Design review: a helical minibinder for matrix metalloproteinase-19

The binder covers a surface of matrix metalloproteinase-19 from Schizaphis graminum that runs from an aromatic loop near the start of the chain, across strands with both hydrophobic and charged side chains, to a short leucine-bearing helix. The binder has 84 residues and meets this surface with two helices. All structures and binding outcomes here come from computational prediction, and none is measured.

Target sequence: MDYGFPHFVNKVDAVMIHGIPQITYLFSGEYFWVYDDQHKLLLQRHRSIKEHFKGVKTPIDDVLTWKSGDTYFFTGNQYWKFNHKHNTTENGYPKNAAEFLLGCNP

Starting binder: SKKKKKKKAQKKMEKILEEHRKKHKKLIKNDQEKVNKAIKNNDDDDDDDLVEKIFKHMEEFKEEKQKSEQEFQDQMEKVAKQLQ

Each step alters the reference, meaning the best design so far, and is compared with it. Changed positions always belong to the binder.

Step 1 changes R to K at position 21 and H to F at position 24, both in the first helix. R21 forms a salt bridge with target D61, touches F74 and hydrogen bonds to the G76 backbone, while H24 hydrogen bonds to target D62. Predicted binding is much weaker, with no reliable placement of the binder. Lysine offers fewer hydrogen bonds than arginine and phenylalanine offers none, so either may suit this acidic patch poorly.

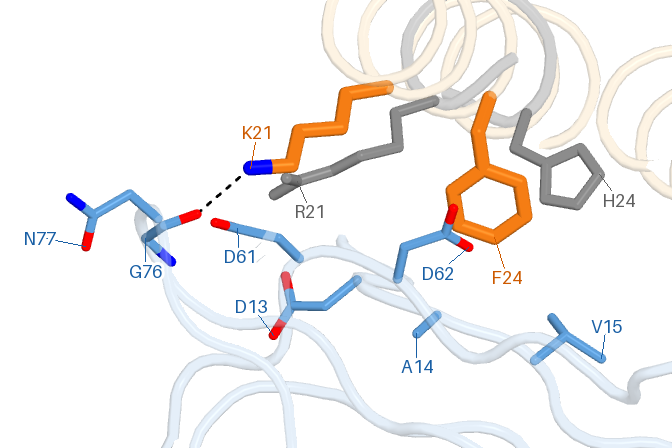
R to K at position 21 and H to F at position 24 near target D61, D62 and G76, with old side chains gray, new ones orange and target residues blue. Dashes in these pictures mark polar contacts in a single prediction; only those that persist from model to model count as bonds in the text.

Step 2 changes F to Y at positions 55 and 61, in the second helix. F55 lies against target F5, Y35, K40 and L41, and F61 against target V15. Predicted binding is far weaker, and the model settles on no clear complex. Burying a hydroxyl without a partner can be costly, though this step cannot show which site objects.

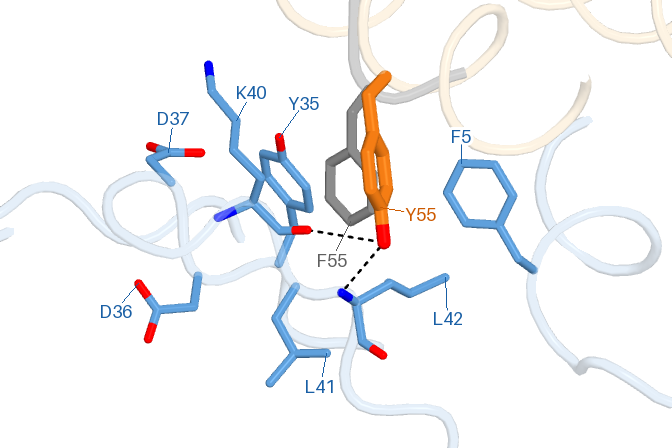
F to Y at position 55, among target F5, Y35, K40 and L41.

Step 3 changes D to L at position 47, where the aspartate touches and hydrogen bonds to target Y3. The result is weaker predicted binding. Leucine finds no lasting contact, and binder D31 and Q32 lose their hold on target H7. The polar link to Y3 probably helps position this end of the binder.

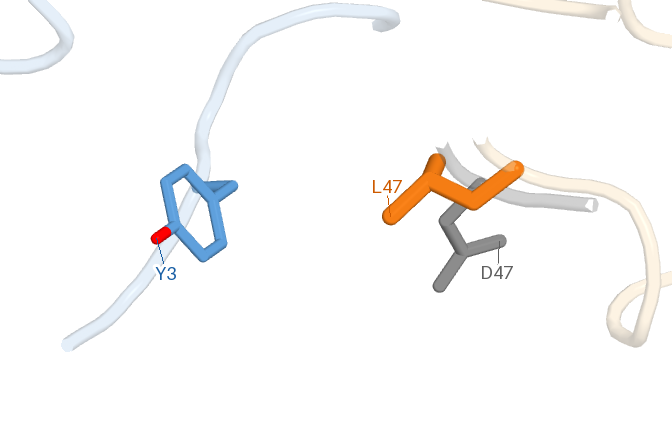
D to L at position 47, beside target Y3.

Step 4 changes D to S at position 47 and K to L at position 62. D47 bonds to target Y3, while K62 lies along target I17, hydrogen bonds to Q22 and pairs with D37. Predicted binding becomes much weaker, and the binder's position is uncertain. Serine may be too short to reach Y3, and leucine cannot form a salt bridge; either could be responsible.

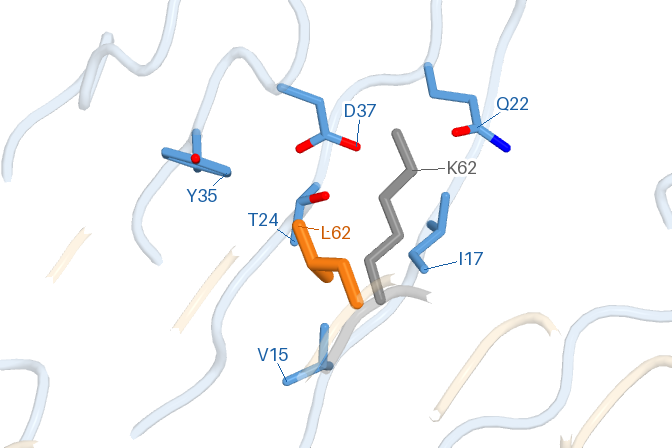
K to L at position 62, near target I17, Q22 and D37.

Step 5 changes Q to E at position 73. The glutamine rests against target W66 and K67 and hydrogen bonds to the backbone of T65 and K67. This leaves predicted binding far weaker, without a dependable structure. Glutamate has nearly the same shape but cannot donate a hydrogen bond, so the amide is probably needed to meet backbone carbonyls.

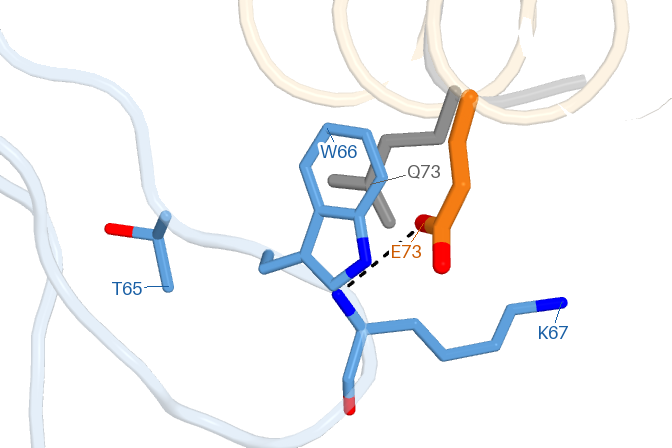
Q to E at position 73, beside target T65, W66 and K67.

Step 6 changes E to N at position 14 and F to L at position 55. E14 touches target A98, and F55 sits among target F5, Y35, K40 and L41. Predicted binding is much weaker, and no convincing complex forms. Losing the broad ring at 55 is a plausible cause, although the two changes are not separated.

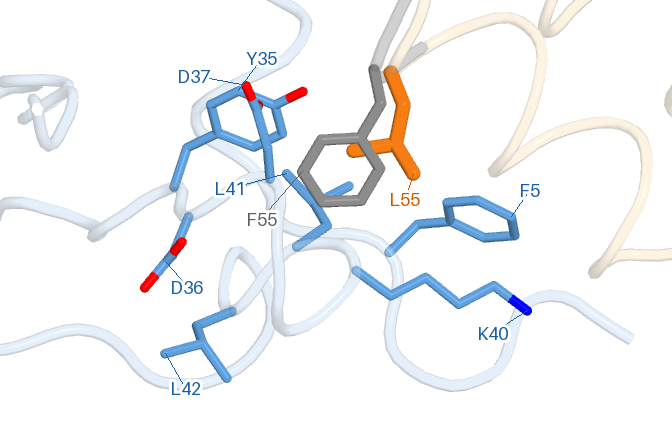
F to L at position 55, near target F5, Y35, K40 and L41.

Step 7 changes K to F at position 65. The lysine touches target V15 and hydrogen bonds to the backbone of V15 and V63. Predicted binding is much stronger, and this design becomes the reference. The ring covers target V15 and I17, and burying these hydrophobic side chains likely outweighs the lost bonds. The first helix also adjusts, with binder R21 switching its salt bridge from target D61 to D62 and binder I28 reaching target V15.

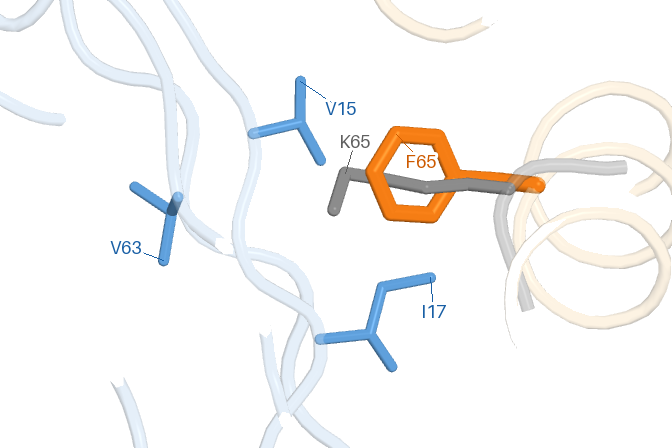
K to F at position 65, with target V15, I17 and V63.

Step 8 changes V to F at position 35, K to Q at position 62 and F to H at position 65. V35 touches target V9, K62 pairs with target D37, and F65 covers target V15 and I17. Predicted binding turns far weaker, with no trustworthy arrangement of the chains. Crowding at 35, lost charge at 62 and a more polar ring at 65 could each contribute.

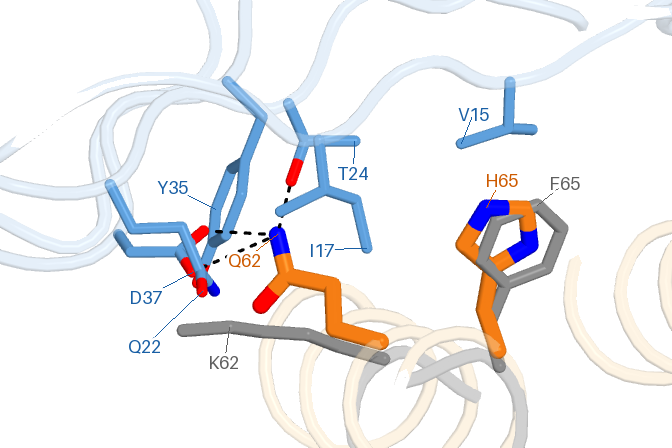
K to Q at position 62 and F to H at position 65, near target V15, I17 and D37.

Step 9 changes E to D at position 59 and A to E at position 80. E59 forms a salt bridge with target K40, while A80 makes no regular contact. Together they give stronger predicted binding, and both are carried forward. D59 keeps the bridge and adds a hydrogen bond to target Y35, despite sitting near the like charge of D37. E80 touches target N105 and takes over the salt bridge to K67 from binder E77. Either set of new contacts could explain the gain.

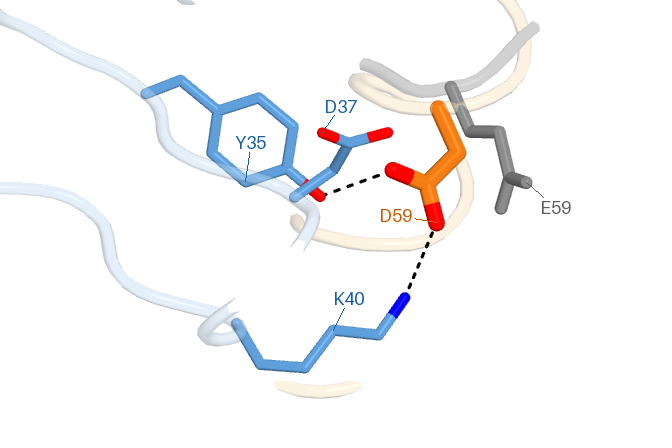
E to D at position 59, with target Y35, D37 and K40.

Step 10 changes V to K at position 51, where the valine only grazes target F5. Predicted binding is essentially unchanged, so the reference stays. The lysine reaches target Y3 instead, which suggests a peripheral position with room for different side chains.

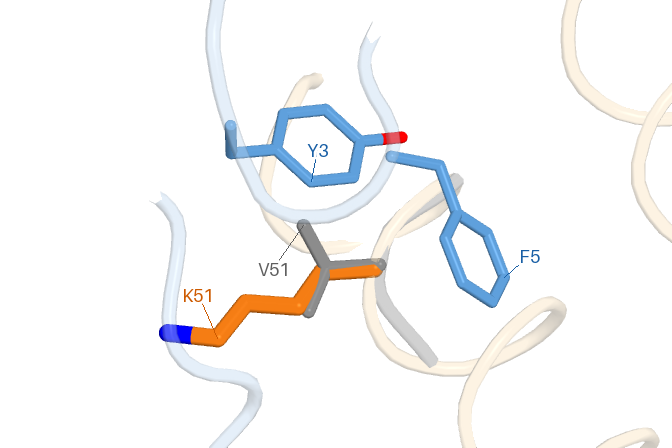
V to K at position 51, near target Y3 and F5.

Step 11 changes Q to F at position 10 and N to R at position 36. Q10 brushes target L101 and L102, and N36 hydrogen bonds to the backbone of target V9. Predicted binding stays about level, and neither change is kept. F10 meets L101, while R36 preserves the backbone bond and leans against V9. These added contacts may be too exposed to count for much.

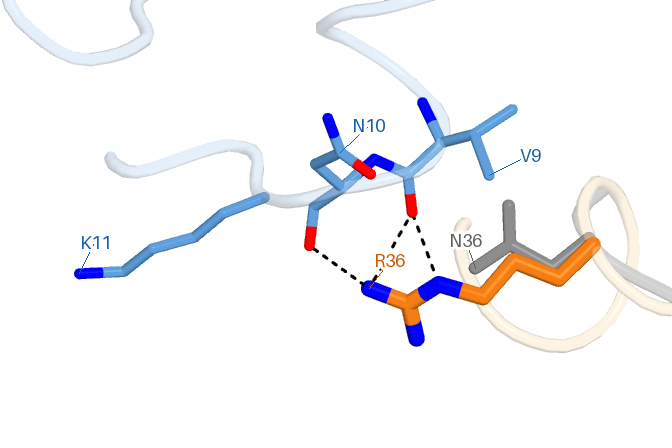
N to R at position 36, beside target V9, N10 and K11.

Step 12 changes V to K at position 51, Q to L at position 66 and E to R at position 69. V51 grazes target F5, Q66 touches target I17 and hydrogen bonds to Q22, and E69 just reaches target T65. Predicted binding is stronger, and all three enter the reference. L66 lies against I17 and Q22, and R69 hydrogen bonds to T65 and the I17 backbone. K51 has no persistent contact and made little difference alone, so the gain probably comes from hydrophobic cover at 66, the longer hydrogen bond donor at 69, or both.

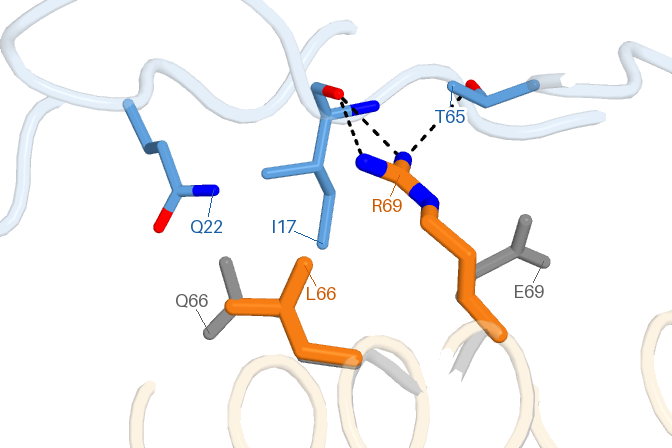
Q to L at position 66 and E to R at position 69, with target I17, Q22 and T65.

Step 13 changes Q to H at position 32 and E to Q at position 80. Q32 bonds to the backbone of target V9 and N10 and touches V12, while E80 pairs with target K67. Predicted binding comes out weaker. H32 spreads along the target loop from F8 to V12, Q80 moves to target C104 and P106, and binder E77 regains K67. Meanwhile binder R21, H24 and K25 lose contacts, so the wider loop contact may come at the expense of the first helix's fit.

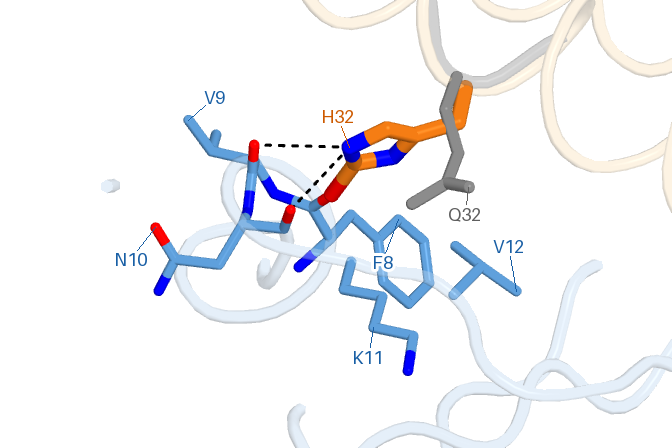
Q to H at position 32, along the target loop from F8 to V12.

Step 14 changes I to V at position 54, K to L at position 62 and F to W at position 72. I54 touches target F5, K62 pairs with target D37 and bonds to the Q22 backbone, and F72 rests on target W66. Predicted binding is far weaker. V54 loses F5, L62 touches target I17, T24, Y35 and D37 without the polar bonds, and W72 extends to target L64 and T65. Every replacement of K62 so far accompanies a large loss, which suggests its charge matters, though it is never changed alone.

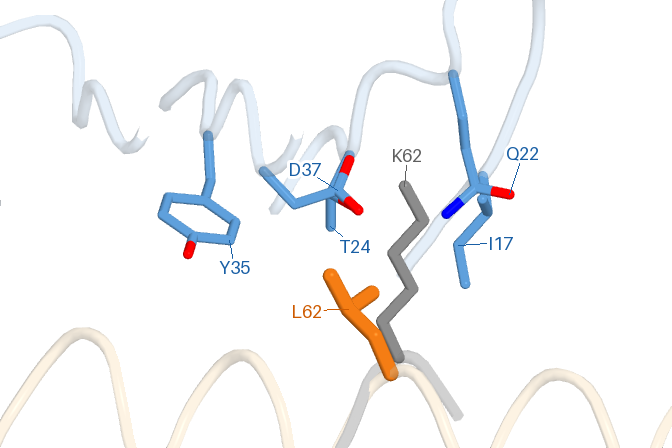
K to L at position 62, among target I17, Q22, T24, Y35 and D37.

Step 15 changes R to H at position 21 and F to Y at position 55. R21 pairs with target D62 and touches L64 and F74, while F55 lies against target Y35 and K40. Predicted binding holds roughly steady, and the reference is retained. H21 keeps the same neighbors and hydrogen bonds to D62, and Y55 also reaches target L41 and L42. Since tyrosine fits here, the loss in step 2 may stem from position 61, although the reference has changed since then.

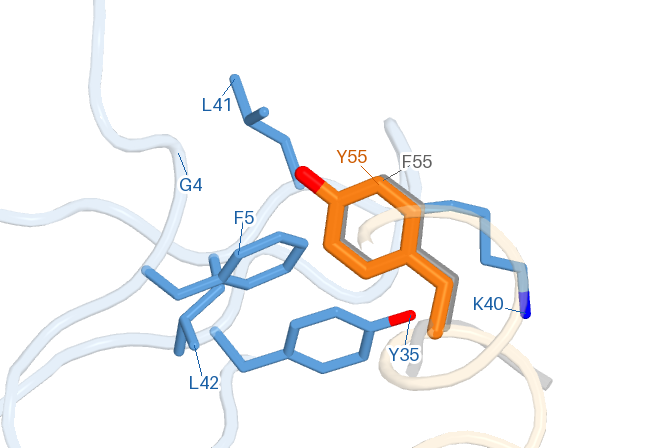
F to Y at position 55, with target Y35, K40, L41 and L42.

Step 16 changes E to V at position 14, R to W at position 21 and K to Q at position 51. E14 touches target L101, R21 spans target D62, L64 and F74, and K51 has no regular partner. The combination makes predicted binding weaker. V14 keeps L101 and Q51 stays free. W21 hydrogen bonds to D62 and touches F74 but loses L64 and the salt bridge. Because histidine manages without that bridge, tryptophan's bulk is a likelier problem, though its effect is not isolated.

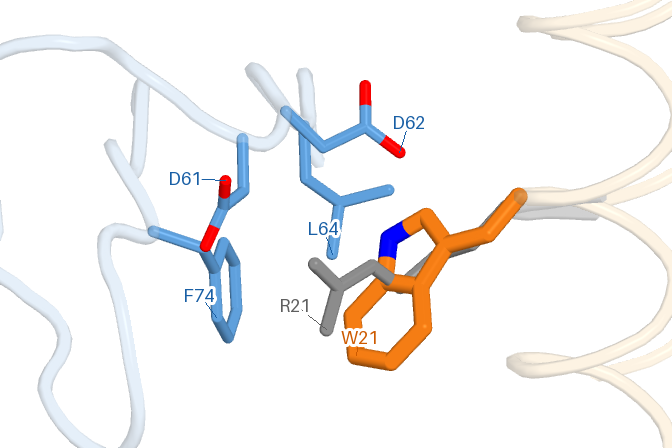
R to W at position 21, near target D62, L64 and F74.

Step 17 changes L to A at position 50, where the leucine touches target Y3. Predicted binding is about the same, and the change is not adopted. Alanine no longer reaches Y3, and binder V35 slips off target V9, so both contacts appear dispensable.

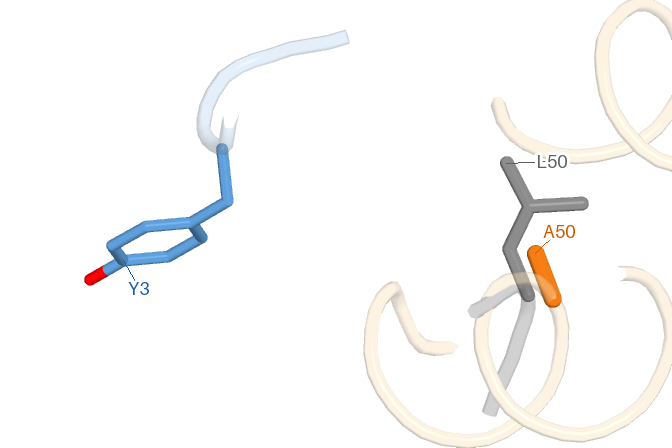
L to A at position 50, beside target Y3.

Step 18 changes E to S at position 14, where the glutamate lies against target L101. There is little difference in predicted binding, and the reference stands. Serine only skims L101, and binder Q32 loses its bond to the target V9 backbone. Position 14 seems to contribute little, which points toward position 55 as the trouble in step 6.

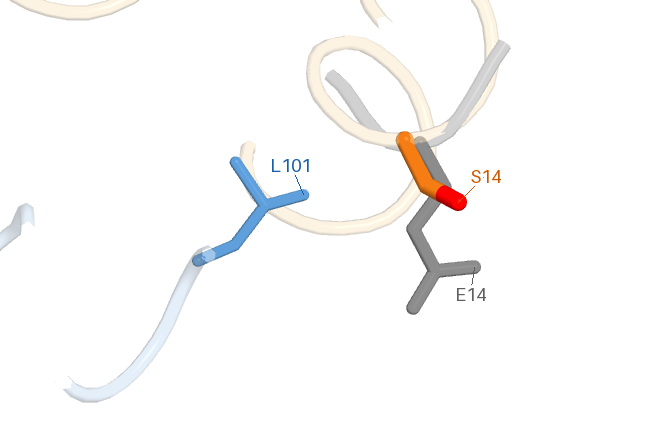
E to S at position 14, beside target L101.

Step 19 changes L to Q at position 17, where the leucine nestles against target F100 and L101. Predicted binding is weaker. Glutamine keeps F100 but trades L101 for target L64, while binder R21 loses target L64 and F74 and binder H24 loses its packing against D62. A polar amide probably suits this hydrophobic patch poorly and unsettles the neighboring turns of the helix.

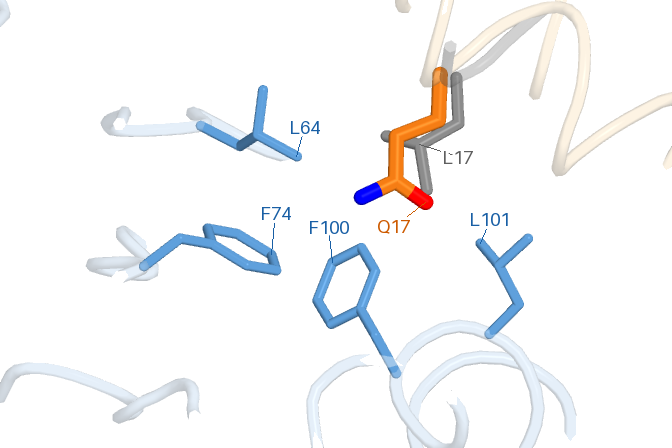
L to Q at position 17, among target L64, F74, F100 and L101.

The best design overall is the one from step 12, carrying K51, D59, F65, L66, R69 and E80. Its predicted binding is much stronger than that of the starting binder, and its interface is modelled with confidence.

Final binder: SKKKKKKKAQKKMEKILEEHRKKHKKLIKNDQEKVNKAIKNNDDDDDDDLKEKIFKHMDEFKEEFLKSRQEFQDQMEKVEKQLQ

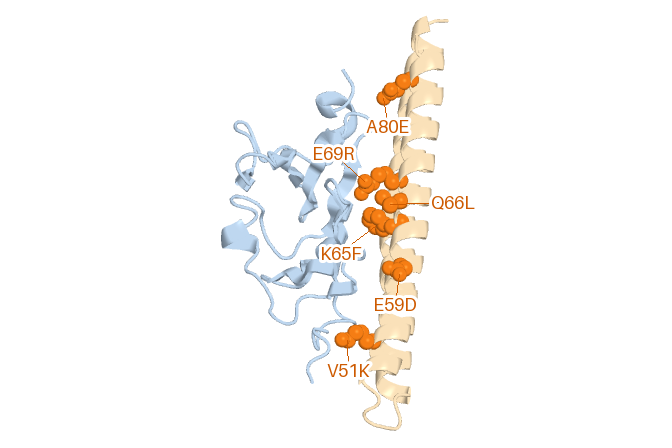
The final complex, with the target pale blue, the binder pale orange and side chains that differ from the start as orange spheres.

The predictions favor hydrophobic cover on this target's nonpolar patches, with well-matched polar groups alongside. The clearest preferences come from single changes: phenylalanine at binder position 65 over target V15 and I17, leucine at 17 against target F100 and L101, glutamine at 73 for the backbone around target T65, and aspartate at 47 for target Y3.

Combined changes lend more tentative support to lysine at 62 facing target D37, leucine at 66 and arginine at 69 around target I17, and acids at 59 and 80 facing target K40 and K67. They also favor an aromatic ring at 55, phenylalanine at 61, and arginine or histidine at 21 with histidine at 24 beside target D62. Positions 14, 50 and 51 appear tolerant. The predictions argue against an acid at 73, a polar side chain at 17, leucine at 47 and, less certainly, a neutral residue at 62. Extra contacts alone, as at positions 32 and 72, do not ensure stronger predicted binding.